The binder covers a patch of strands and loops on small ribosomal subunit protein uS17 from Mycoplasma pneumoniae. A loop bearing two glutamates lies beside strands that mix small hydrophobic side chains with lysine and arginine.

Target sequence: MKRNQRKVLIGIVKSTKNAKTATVQVESRFKHPLYHKSVVRHKKYQAHNEGEVLAKDGDKVQIVETRPLSATKRFRIAKIIERAK

Starting antibody Fv: VH: QVQLVQSGAEVKKPGASVKVSCKASGYTFTDVPMHWVRQAPGQGLEWMGYINIRYGTAKYNEKFKGKATMTSDTSASTAYMELSSLRSDDTAVYYCARINEYPSQGLAYWGQGTTVTVSS VL: DIVMTQSPSTLSASVGDRVTITCKASQSVIDFLAWYQQKPGKAPKLLISDATKLESGVPSRFSGSGSGTEFTLTISSLQPDDFATYFCQQYLVSPLTFGQGTKLEIK

Folding the sequences together gives this model.
Amino acid sequence: MKRNQRKVLIGIVKSTKNAKTATVQVESRFKHPLYHKSVVRHKKYQAHNEGEVLAKDGDKVQIVETRPLSATKRFRIAKIIERAK
Amino acid sequence: QVQLVQSGAEVKKPGASVKVSCKASGYTFTDVPMHWVRQAPGQGLEWMGYINIRYGTAKYNEKFKGKATMTSDTSASTAYMELSSLRSDDTAVYYCARINEYPSQGLAYWGQGTTVTVSS
Amino acid sequence: DIVMTQSPSTLSASVGDRVTITCKASQSVIDFLAWYQQKPGKAPKLLISDATKLESGVPSRFSGSGSGTEFTLTISSLQPDDFATYFCQQYLVSPLTFGQGTKLEIK
Repeated sequence: MKRNQRKVLIGIVKSTKNAKTATVQVESRFKHPLYHKSVVRHKKYQAHNEGEVLAKDGDKVQIVETRPLSATKRFRIAKIIERAK
Repeated sequence: QVQLVQSGAEVKKPGASVKVSCKASGYTFTDVPMHWVRQAPGQGLEWMGYINIRYGTAKYNEKFKGKATMTSDTSASTAYMELSSLRSDDTAVYYCARINEYPSQGLAYWGQGTTVTVSS
Repeated sequence: DIVMTQSPSTLSASVGDRVTITCKASQSVIDFLAWYQQKPGKAPKLLISDATKLESGVPSRFSGSGSGTEFTLTISSLQPDDFATYFCQQYLVSPLTFGQGTKLEIK
């Protein structure tokens, strides 16, 4: 019923040195409810990098939630938004 | 310029096999998977699968598992699709195609198509 | 498999008409949707990717809209070169799937 509610994140590929895997860093910003200041947070995700597109270090990518592929790999590279220079 | 050039038309008898080639130029062959799409006479388009050239691994549409085998030869910048145990309903045009990697996705580059005719 | 359903299957129109073709997905494909044009004896030509992004060299009279499960291809003022068959295609989930096609004919 809810399979079409896939989580989608945008981030920068930090590493592709492990075969078929990209480490993607996702940034988010929040206003702190008490201090009214922007807070920047980073999280790294392991994304499967063997599908329709092959991401490289520095690429801006869209990752999409998948079935667990390993203990830590629950995303795949779905789209390259911008290639690294 | 990206260019995909396929092998010529084939006429086969039922039970035979055929290997269609797709020679790529104008880009780094290992950076982009090669897709295969078929179109039976008067019908729509069917995705058959792709081969990831860097890893040599194929992802098949389940409908074509056991029928199609996708391979590549990196030194020749050529992708191949072999169809086995041909039947008359395998008669179709077979296309190789690849995506625009960025900024958008879709099968932007297509080979000219290879007509495979299986006469009973 | 995600089923892509186009409507109408056949559309008759005149030069200058505004034409709309609809594509429905059996489950959300987000914006992972492409539109293709195909003329007889030719390979398909990519018109639009990511639901709304016009491909280089495609006339601006073509536009795409929608997200999730419903998508629309619009030709704002039909030209003689536009009589062809049009396909939508999702690329979010394997197997990648095409709509059944919409044949656009001269009225």

All structures and binding outcomes here come from computation, and none is measured. Numbering runs sequentially along each chain. Binder residues are labelled heavy or light, and unlabelled residues belong to the target.

At the start, the first two heavy CDR loops cover the target loop from E50 to K56. The third reaches across to A78, I80 and R83, while the light chain gathers around V64, R76 and K79.

## Round 1: heavy 33 and 105

Heavy P33G removes a proline resting against E52, and heavy Q105R replaces a glutamine that touches V53 and K79 and hydrogen-bonds to the A78 backbone. The pair is predicted to stabilize the complex slightly and becomes the current lead. The glycine makes a backbone-to-backbone hydrogen bond with E52, while the arginine keeps the A78 bond and forms a salt bridge to E52. Repulsion from nearby R76 may limit the gain, which cannot be assigned to either substitution alone.

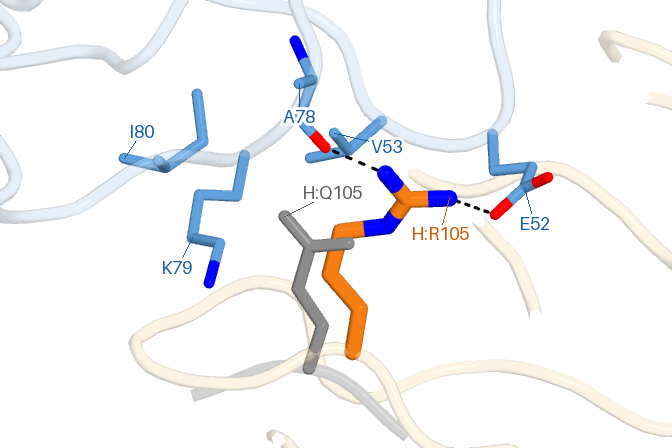
Heavy Q105R beside E52, V53, A78 and K79, with the old side chain gray, the new one orange and target residues blue. Only one of the repeated predictions is pictured each time, with dashes for its possible hydrogen bonds; the text follows the consensus of the predictions, so the two can differ.

## Round 2: heavy 102

Heavy Y102I replaces a tyrosine lying against I80 and R83. Predicted stability is essentially unchanged, so the current lead stays. Isoleucine keeps only the I80 contact, suggesting that the aromatic ring is dispensable.

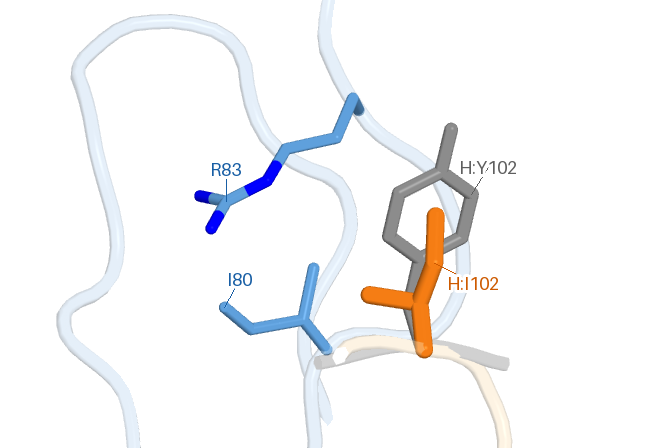
Heavy Y102I beside I80 and R83.

## Round 3: heavy 99

Heavy I99N puts a small amide in place of an isoleucine touching E52 and V53. This is predicted to stabilize the complex and is carried forward. Asparagine stays against E52 and hydrogen-bonds to its backbone, probably satisfying a polar group that a hydrocarbon side chain cannot.

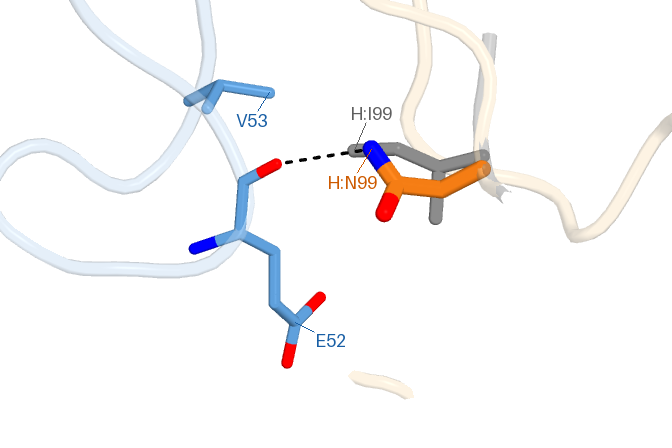
Heavy I99N with E52 and V53.

## Round 4: heavy 55

Heavy Y55F removes the hydroxyl from a tyrosine that bonds to the K20 backbone and rests on K20 and E50. The predicted effect is neutral, and the substitution is not kept. The ring retains both packing contacts, and new hydrogen bonds from heavy Y50 to the G51 and E52 backbone may offset the lost one.

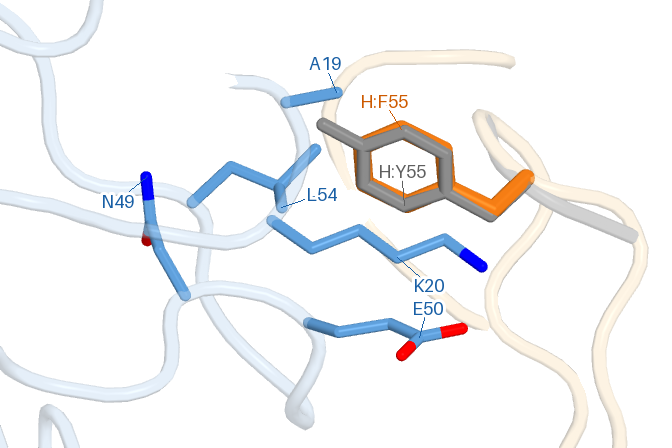
Heavy Y55F among K20, E50 and L54.

## Round 5: heavy 99, 106, 108 and light 31

Heavy N99T changes the asparagine bonded to the E52 backbone, and light D31S removes a salt bridge to K79. Heavy G106S and heavy A108K alter residues without consistent target contact. Together they are predicted to destabilize the complex greatly. The variant cannot be placed reliably, so its contacts offer no explanation.

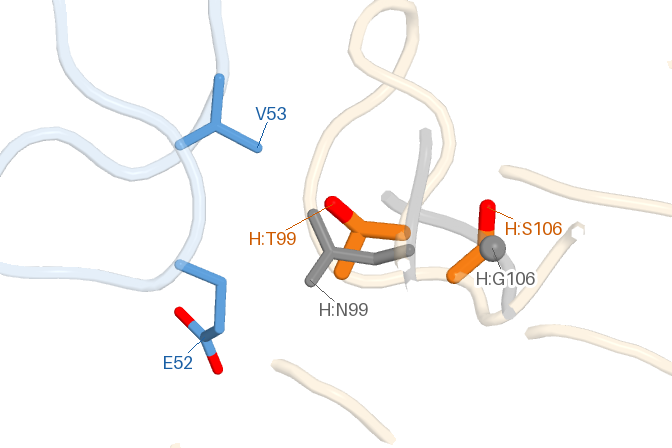
Heavy N99T and heavy G106S with E52 and V53.

## Round 6: heavy 54, 55, 99 and light 92

Heavy R54I and heavy Y55Q replace residues covering L54, K20 and E50, while heavy N99Q lengthens the amide at E52. Light L92E puts a charge where leucine meets V64 and R76. The prediction is a large destabilization, with no dependable binding geometry. Lost nonpolar packing is one possible cause.

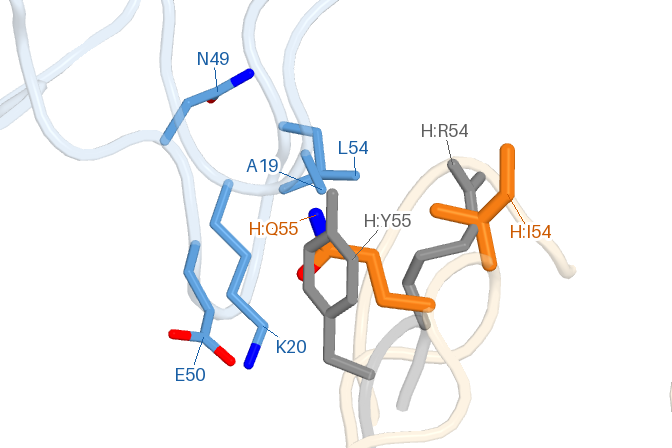
Heavy Y55Q and heavy R54I with K20, E50 and L54.

## Round 7: heavy 99

Heavy N99F exchanges the asparagine at the E52 backbone for an aromatic ring. It is predicted to destabilize the complex. Phenylalanine still touches E52 but, like the original isoleucine, has no side-chain hydrogen bond to offer, which supports a preference for a small polar residue.

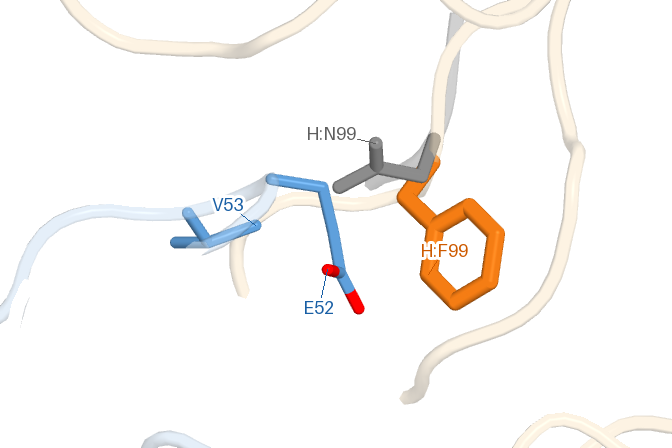
Heavy N99F beside E52 and V53.

## Round 8: heavy 102, 103, 105 and light 96

Heavy Y102E and heavy P103V alter residues beside I80, and heavy R105L removes the arginine linking E52 and A78. Light L96K replaces a leucine that grazes E52. The complex is predicted to be destabilized. Lysine forms its own salt bridge to E52 and valine meets I80 and I81, but the glutamate makes little contact and the new leucine lacks the A78 bond. These losses may outweigh the gains.

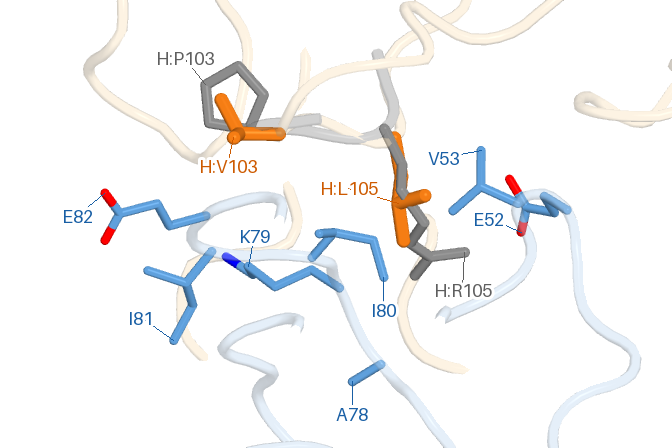
Heavy R105L and heavy P103V with E52, K79, I80 and I81.

## Round 9: heavy 52, 101, 105 and light 50

Heavy N52M replaces an amide bonded to the E50 and G51 backbone. Heavy E101V, heavy R105F and light D50Q remove salt bridges to R83, E52 and K79, respectively. Strong destabilization is predicted. No trustworthy pose emerges, plausibly because so much polar pairing disappears at once.

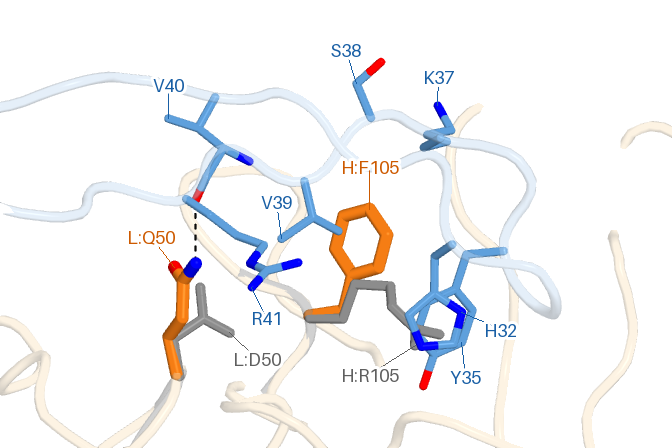
Heavy R105F and light D50Q with target H32, Y35, K37 and R41, the earlier binder overlaid on the new pose.

## Round 10: heavy 55 and 103

Heavy Y55F, at K20 and E50, now accompanies heavy P103G, which removes a proline skimming K79, I80 and I81. This pair is predicted to destabilize the complex. Glycine gains a backbone hydrogen bond with I80, but the K20 bond goes, as does the bond from heavy N99 to E52. Since heavy Y55F alone is neutral, added loop flexibility may be the cost in this setting.

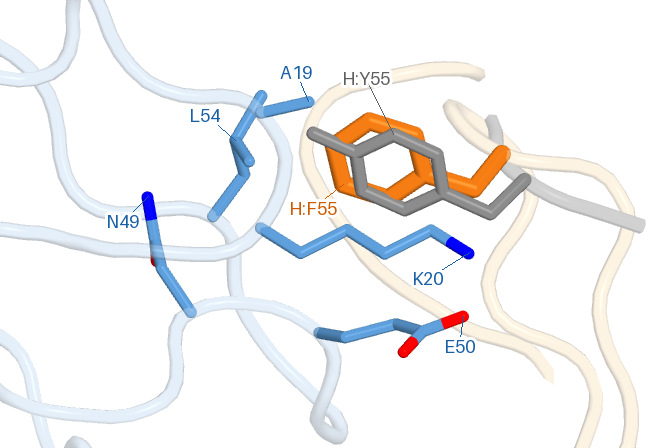
Heavy Y55F near K20, E50 and L54.

## Round 11: heavy 33, 99, 104 and 105

Heavy G33P and heavy N99I restore the starting residues beside E52. Heavy R105H replaces the arginine bonded to E52 and A78, and heavy S104P changes a serine with no regular target partner. The set is predicted to destabilize the complex severely. Histidine shifts to K79 and I80, leaving E52 without its salt bridge or the asparagine's hydrogen bond, a likely source of the loss.

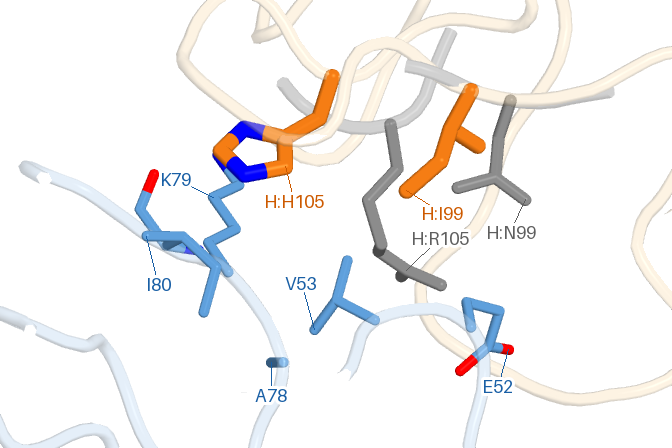
Heavy R105H and heavy N99I with E52, V53, K79 and I80.

## Round 12: heavy 54, 55, 105 and light 32

Heavy R54S and heavy Y55R change the cover over L54, K20 and E50, and heavy R105F removes the charge facing E52. Light F32A deletes a ring lying on Q62, A78 and K79. Predicted stability falls sharply. The binder's placement is uncertain, perhaps because both chains give up contacts.

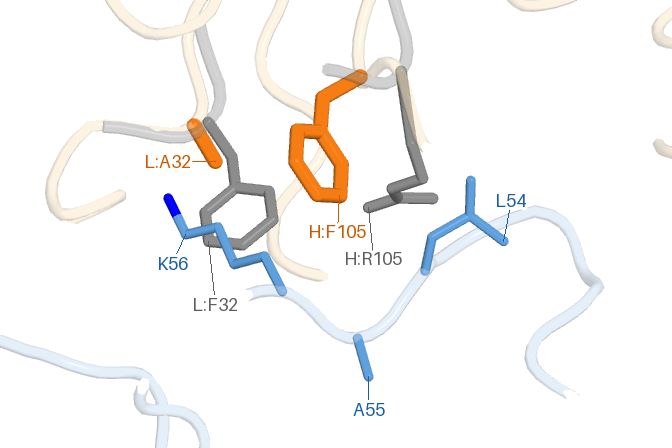
Heavy R105F and light F32A with L54, A55 and K56, the earlier binder overlaid on the new pose.

## Round 13: heavy 31, 55, 99 and 105

Heavy D31R reverses a charge at the edge of L54, and heavy Y55R replaces the ring on K20 and E50. Heavy N99I and heavy R105Y change two partners of E52. These are predicted to destabilize the complex greatly, and no reliable pose results. Weaker pairing with E52 and positive charge near K20 could both contribute.

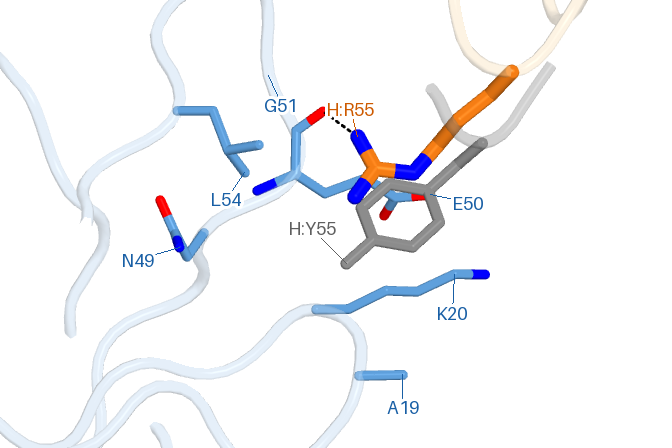
Heavy Y55R with K20, E50 and L54.

## Round 14: heavy 50, 102 and light 27, 32

Heavy Y50R replaces the ring on G51 and E52, heavy Y102T the ring on I80 and R83, and light F32D the ring on Q62, A78 and K79. Light Q27T alters a marginal contact with R6. A large destabilization is predicted. The geometry is unresolved, so blaming lost aromatic packing remains a guess.

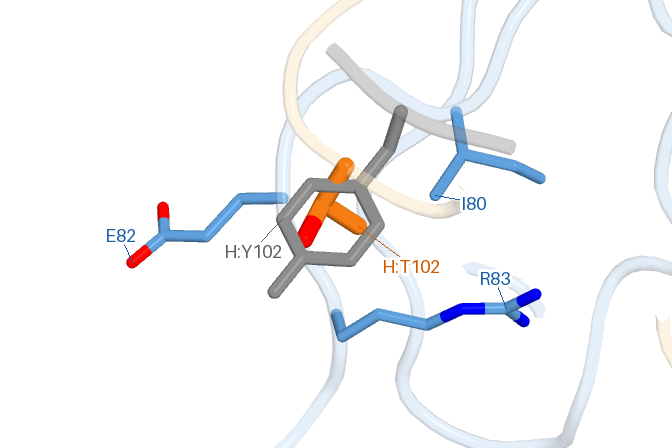
Heavy Y102T with I80, E82 and R83.

## Round 15: heavy 31, 99 and light 32, 50

Heavy D31R, near L54, joins heavy N99Y at the E52 backbone. Light F32Y adds a hydroxyl to the ring by Q62, and light D50E lengthens an acid paired with K79. The combination is predicted to destabilize the complex. Both light residues keep their contacts, and light Y32 adds a hydrogen bond to Q62. The likelier liabilities are heavy R31, close to the positive K56 and R83, and heavy Y99, which lacks the backbone bond.

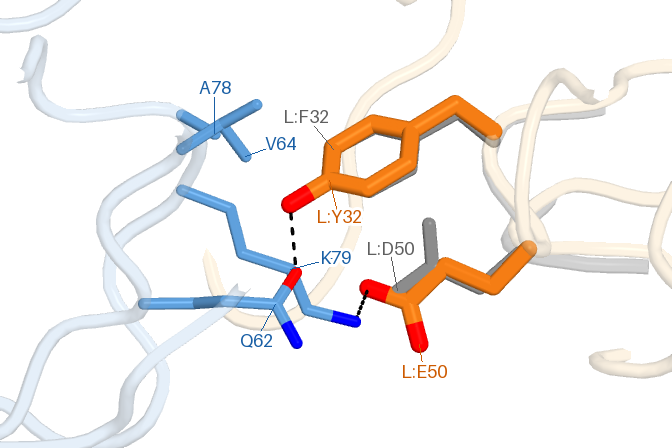
Light F32Y and light D50E with Q62, V64, A78 and K79.

## Round 16: heavy 35

Heavy H35R replaces a histidine resting against E52. It is predicted neither to stabilize nor to destabilize the complex appreciably, and the current lead stands. Arginine adds a salt bridge to E52 while heavy N99 loses its hydrogen bond there, possibly an even trade.

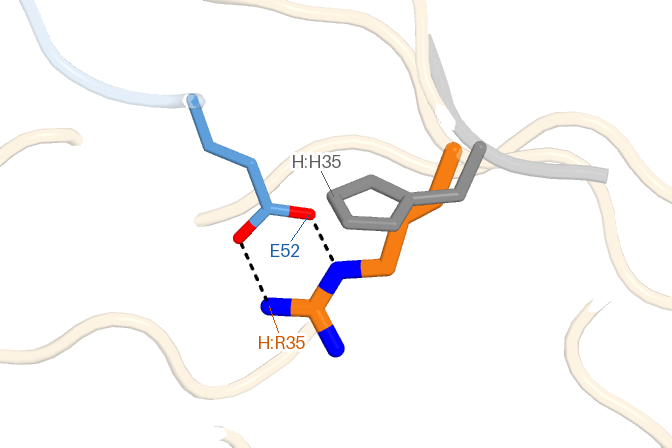
Heavy H35R beside E52.

## Round 17: heavy 52

Heavy N52L swaps the asparagine bonded to the E50 and G51 backbone for a nonpolar residue of similar size. This single substitution is predicted to destabilize the complex strongly. Leucine still touches E50, but both hydrogen bonds vanish, along with the one from heavy Y55 to K20. The amide appears to anchor this stretch of target loop.

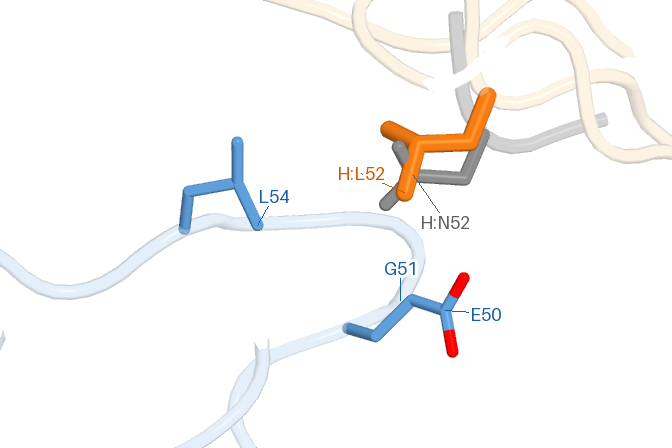
Heavy N52L with E50, G51 and L54.

## Round 18: heavy 32, 33, 55 and 103

Heavy V32K and heavy G33S alter residues in faint contact with E52. Heavy Y55L replaces the ring on K20 and E50, and heavy P103Y enlarges a residue skimming K79 to I81. The complex is predicted to be greatly destabilized. Crowding is conceivable, but there is no credible pose to confirm it.

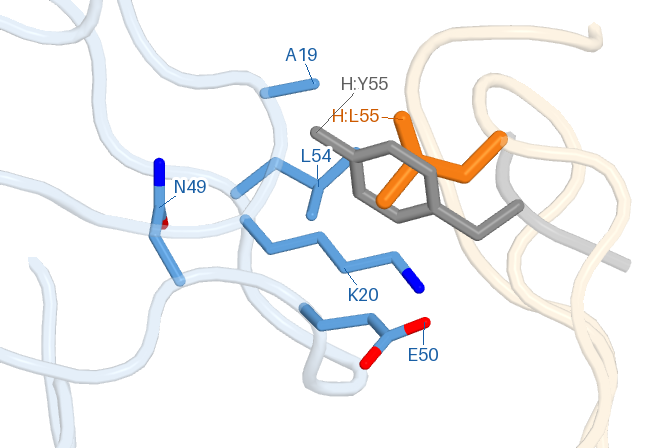
Heavy Y55L with K20, E50 and L54.

## Round 19: heavy 55, 102, 103 and light 96

Heavy Y55F returns at K20 and E50, with heavy Y102I at I80 and R83 and heavy P103G beside I80. Light L96Y replaces the leucine that just reaches E52. Together they are predicted to stabilize the complex, and all four enter the current lead.

Light Y96 rests against E52 and hydrogen-bonds to it, and heavy G103 bonds to the I80 backbone. Heavy F55 adds contact with L54 and heavy I102 keeps both neighbours, although light D31 loses its salt bridge to K79. The new E52 bond is an attractive explanation, but the variant differs from round 10 at both light 96 and heavy 102, so neither earns sole credit.

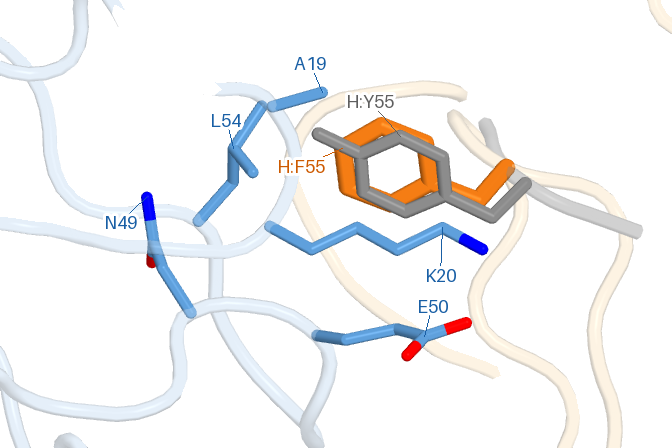
Heavy Y55F against K20, E50 and L54.

## What the predictions favor

The round 19 design is the best overall, carrying heavy P33G, Y55F, I99N, Y102I, P103G and Q105R, plus light L96Y. It is predicted to form a far more stable complex than the starting design, with moderate confidence in the modelled interface.

Final sequence: VH: QVQLVQSGAEVKKPGASVKVSCKASGYTFTDVGMHWVRQAPGQGLEWMGYINIRFGTAKYNEKFKGKATMTSDTSASTAYMELSSLRSDDTAVYYCARNNEIGSRGLAYWGQGTTVTVSS VL: DIVMTQSPSTLSASVGDRVTITCKASQSVIDFLAWYQQKPGKAPKLLISDATKLESGVPSRFSGSGSGTEFTLTISSLQPDDFATYFCQQYLVSPYTFGQGTKLEIK

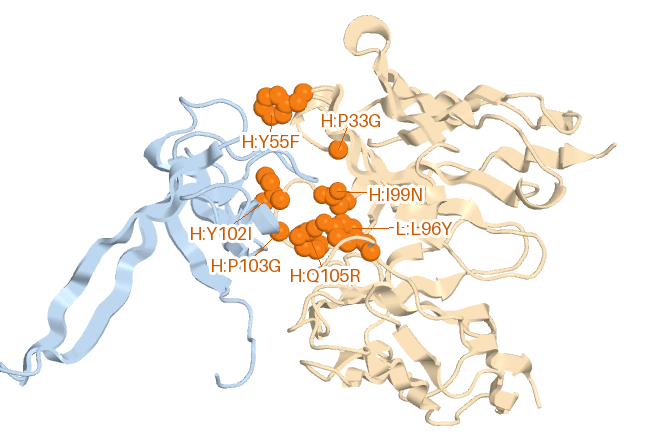
The whole final complex, with the target pale blue, the binder pale orange and side chains that differ from the start as orange spheres.

The predictions favor well-placed polar partners for the target loop from E50 to E52. Single substitutions support asparagine at heavy 52 and heavy 99, although the latter's hydrogen bond is not evident in the final model. Support for glycine at heavy 33, arginine at heavy 105 and tyrosine at light 96, all bonded to E52, comes from combinations. A further arginine at heavy 35 brings no predicted gain.

Around this centre, the favored design keeps aromatic rings at heavy 50, heavy 55 and light 32, a hydrophobic side chain at heavy 102 against I80, and acids at heavy 101 and light 50 facing R83 and K79. Glycine at heavy 103 reaches the I80 backbone, but its value appears to depend on accompanying substitutions. The predictions argue most directly against hydrophobic replacements at heavy 52 and heavy 99. More tentatively, they disfavor removing heavy R105, stripping the ring from light 32, or placing positive charge at heavy 31 near K56 and R83.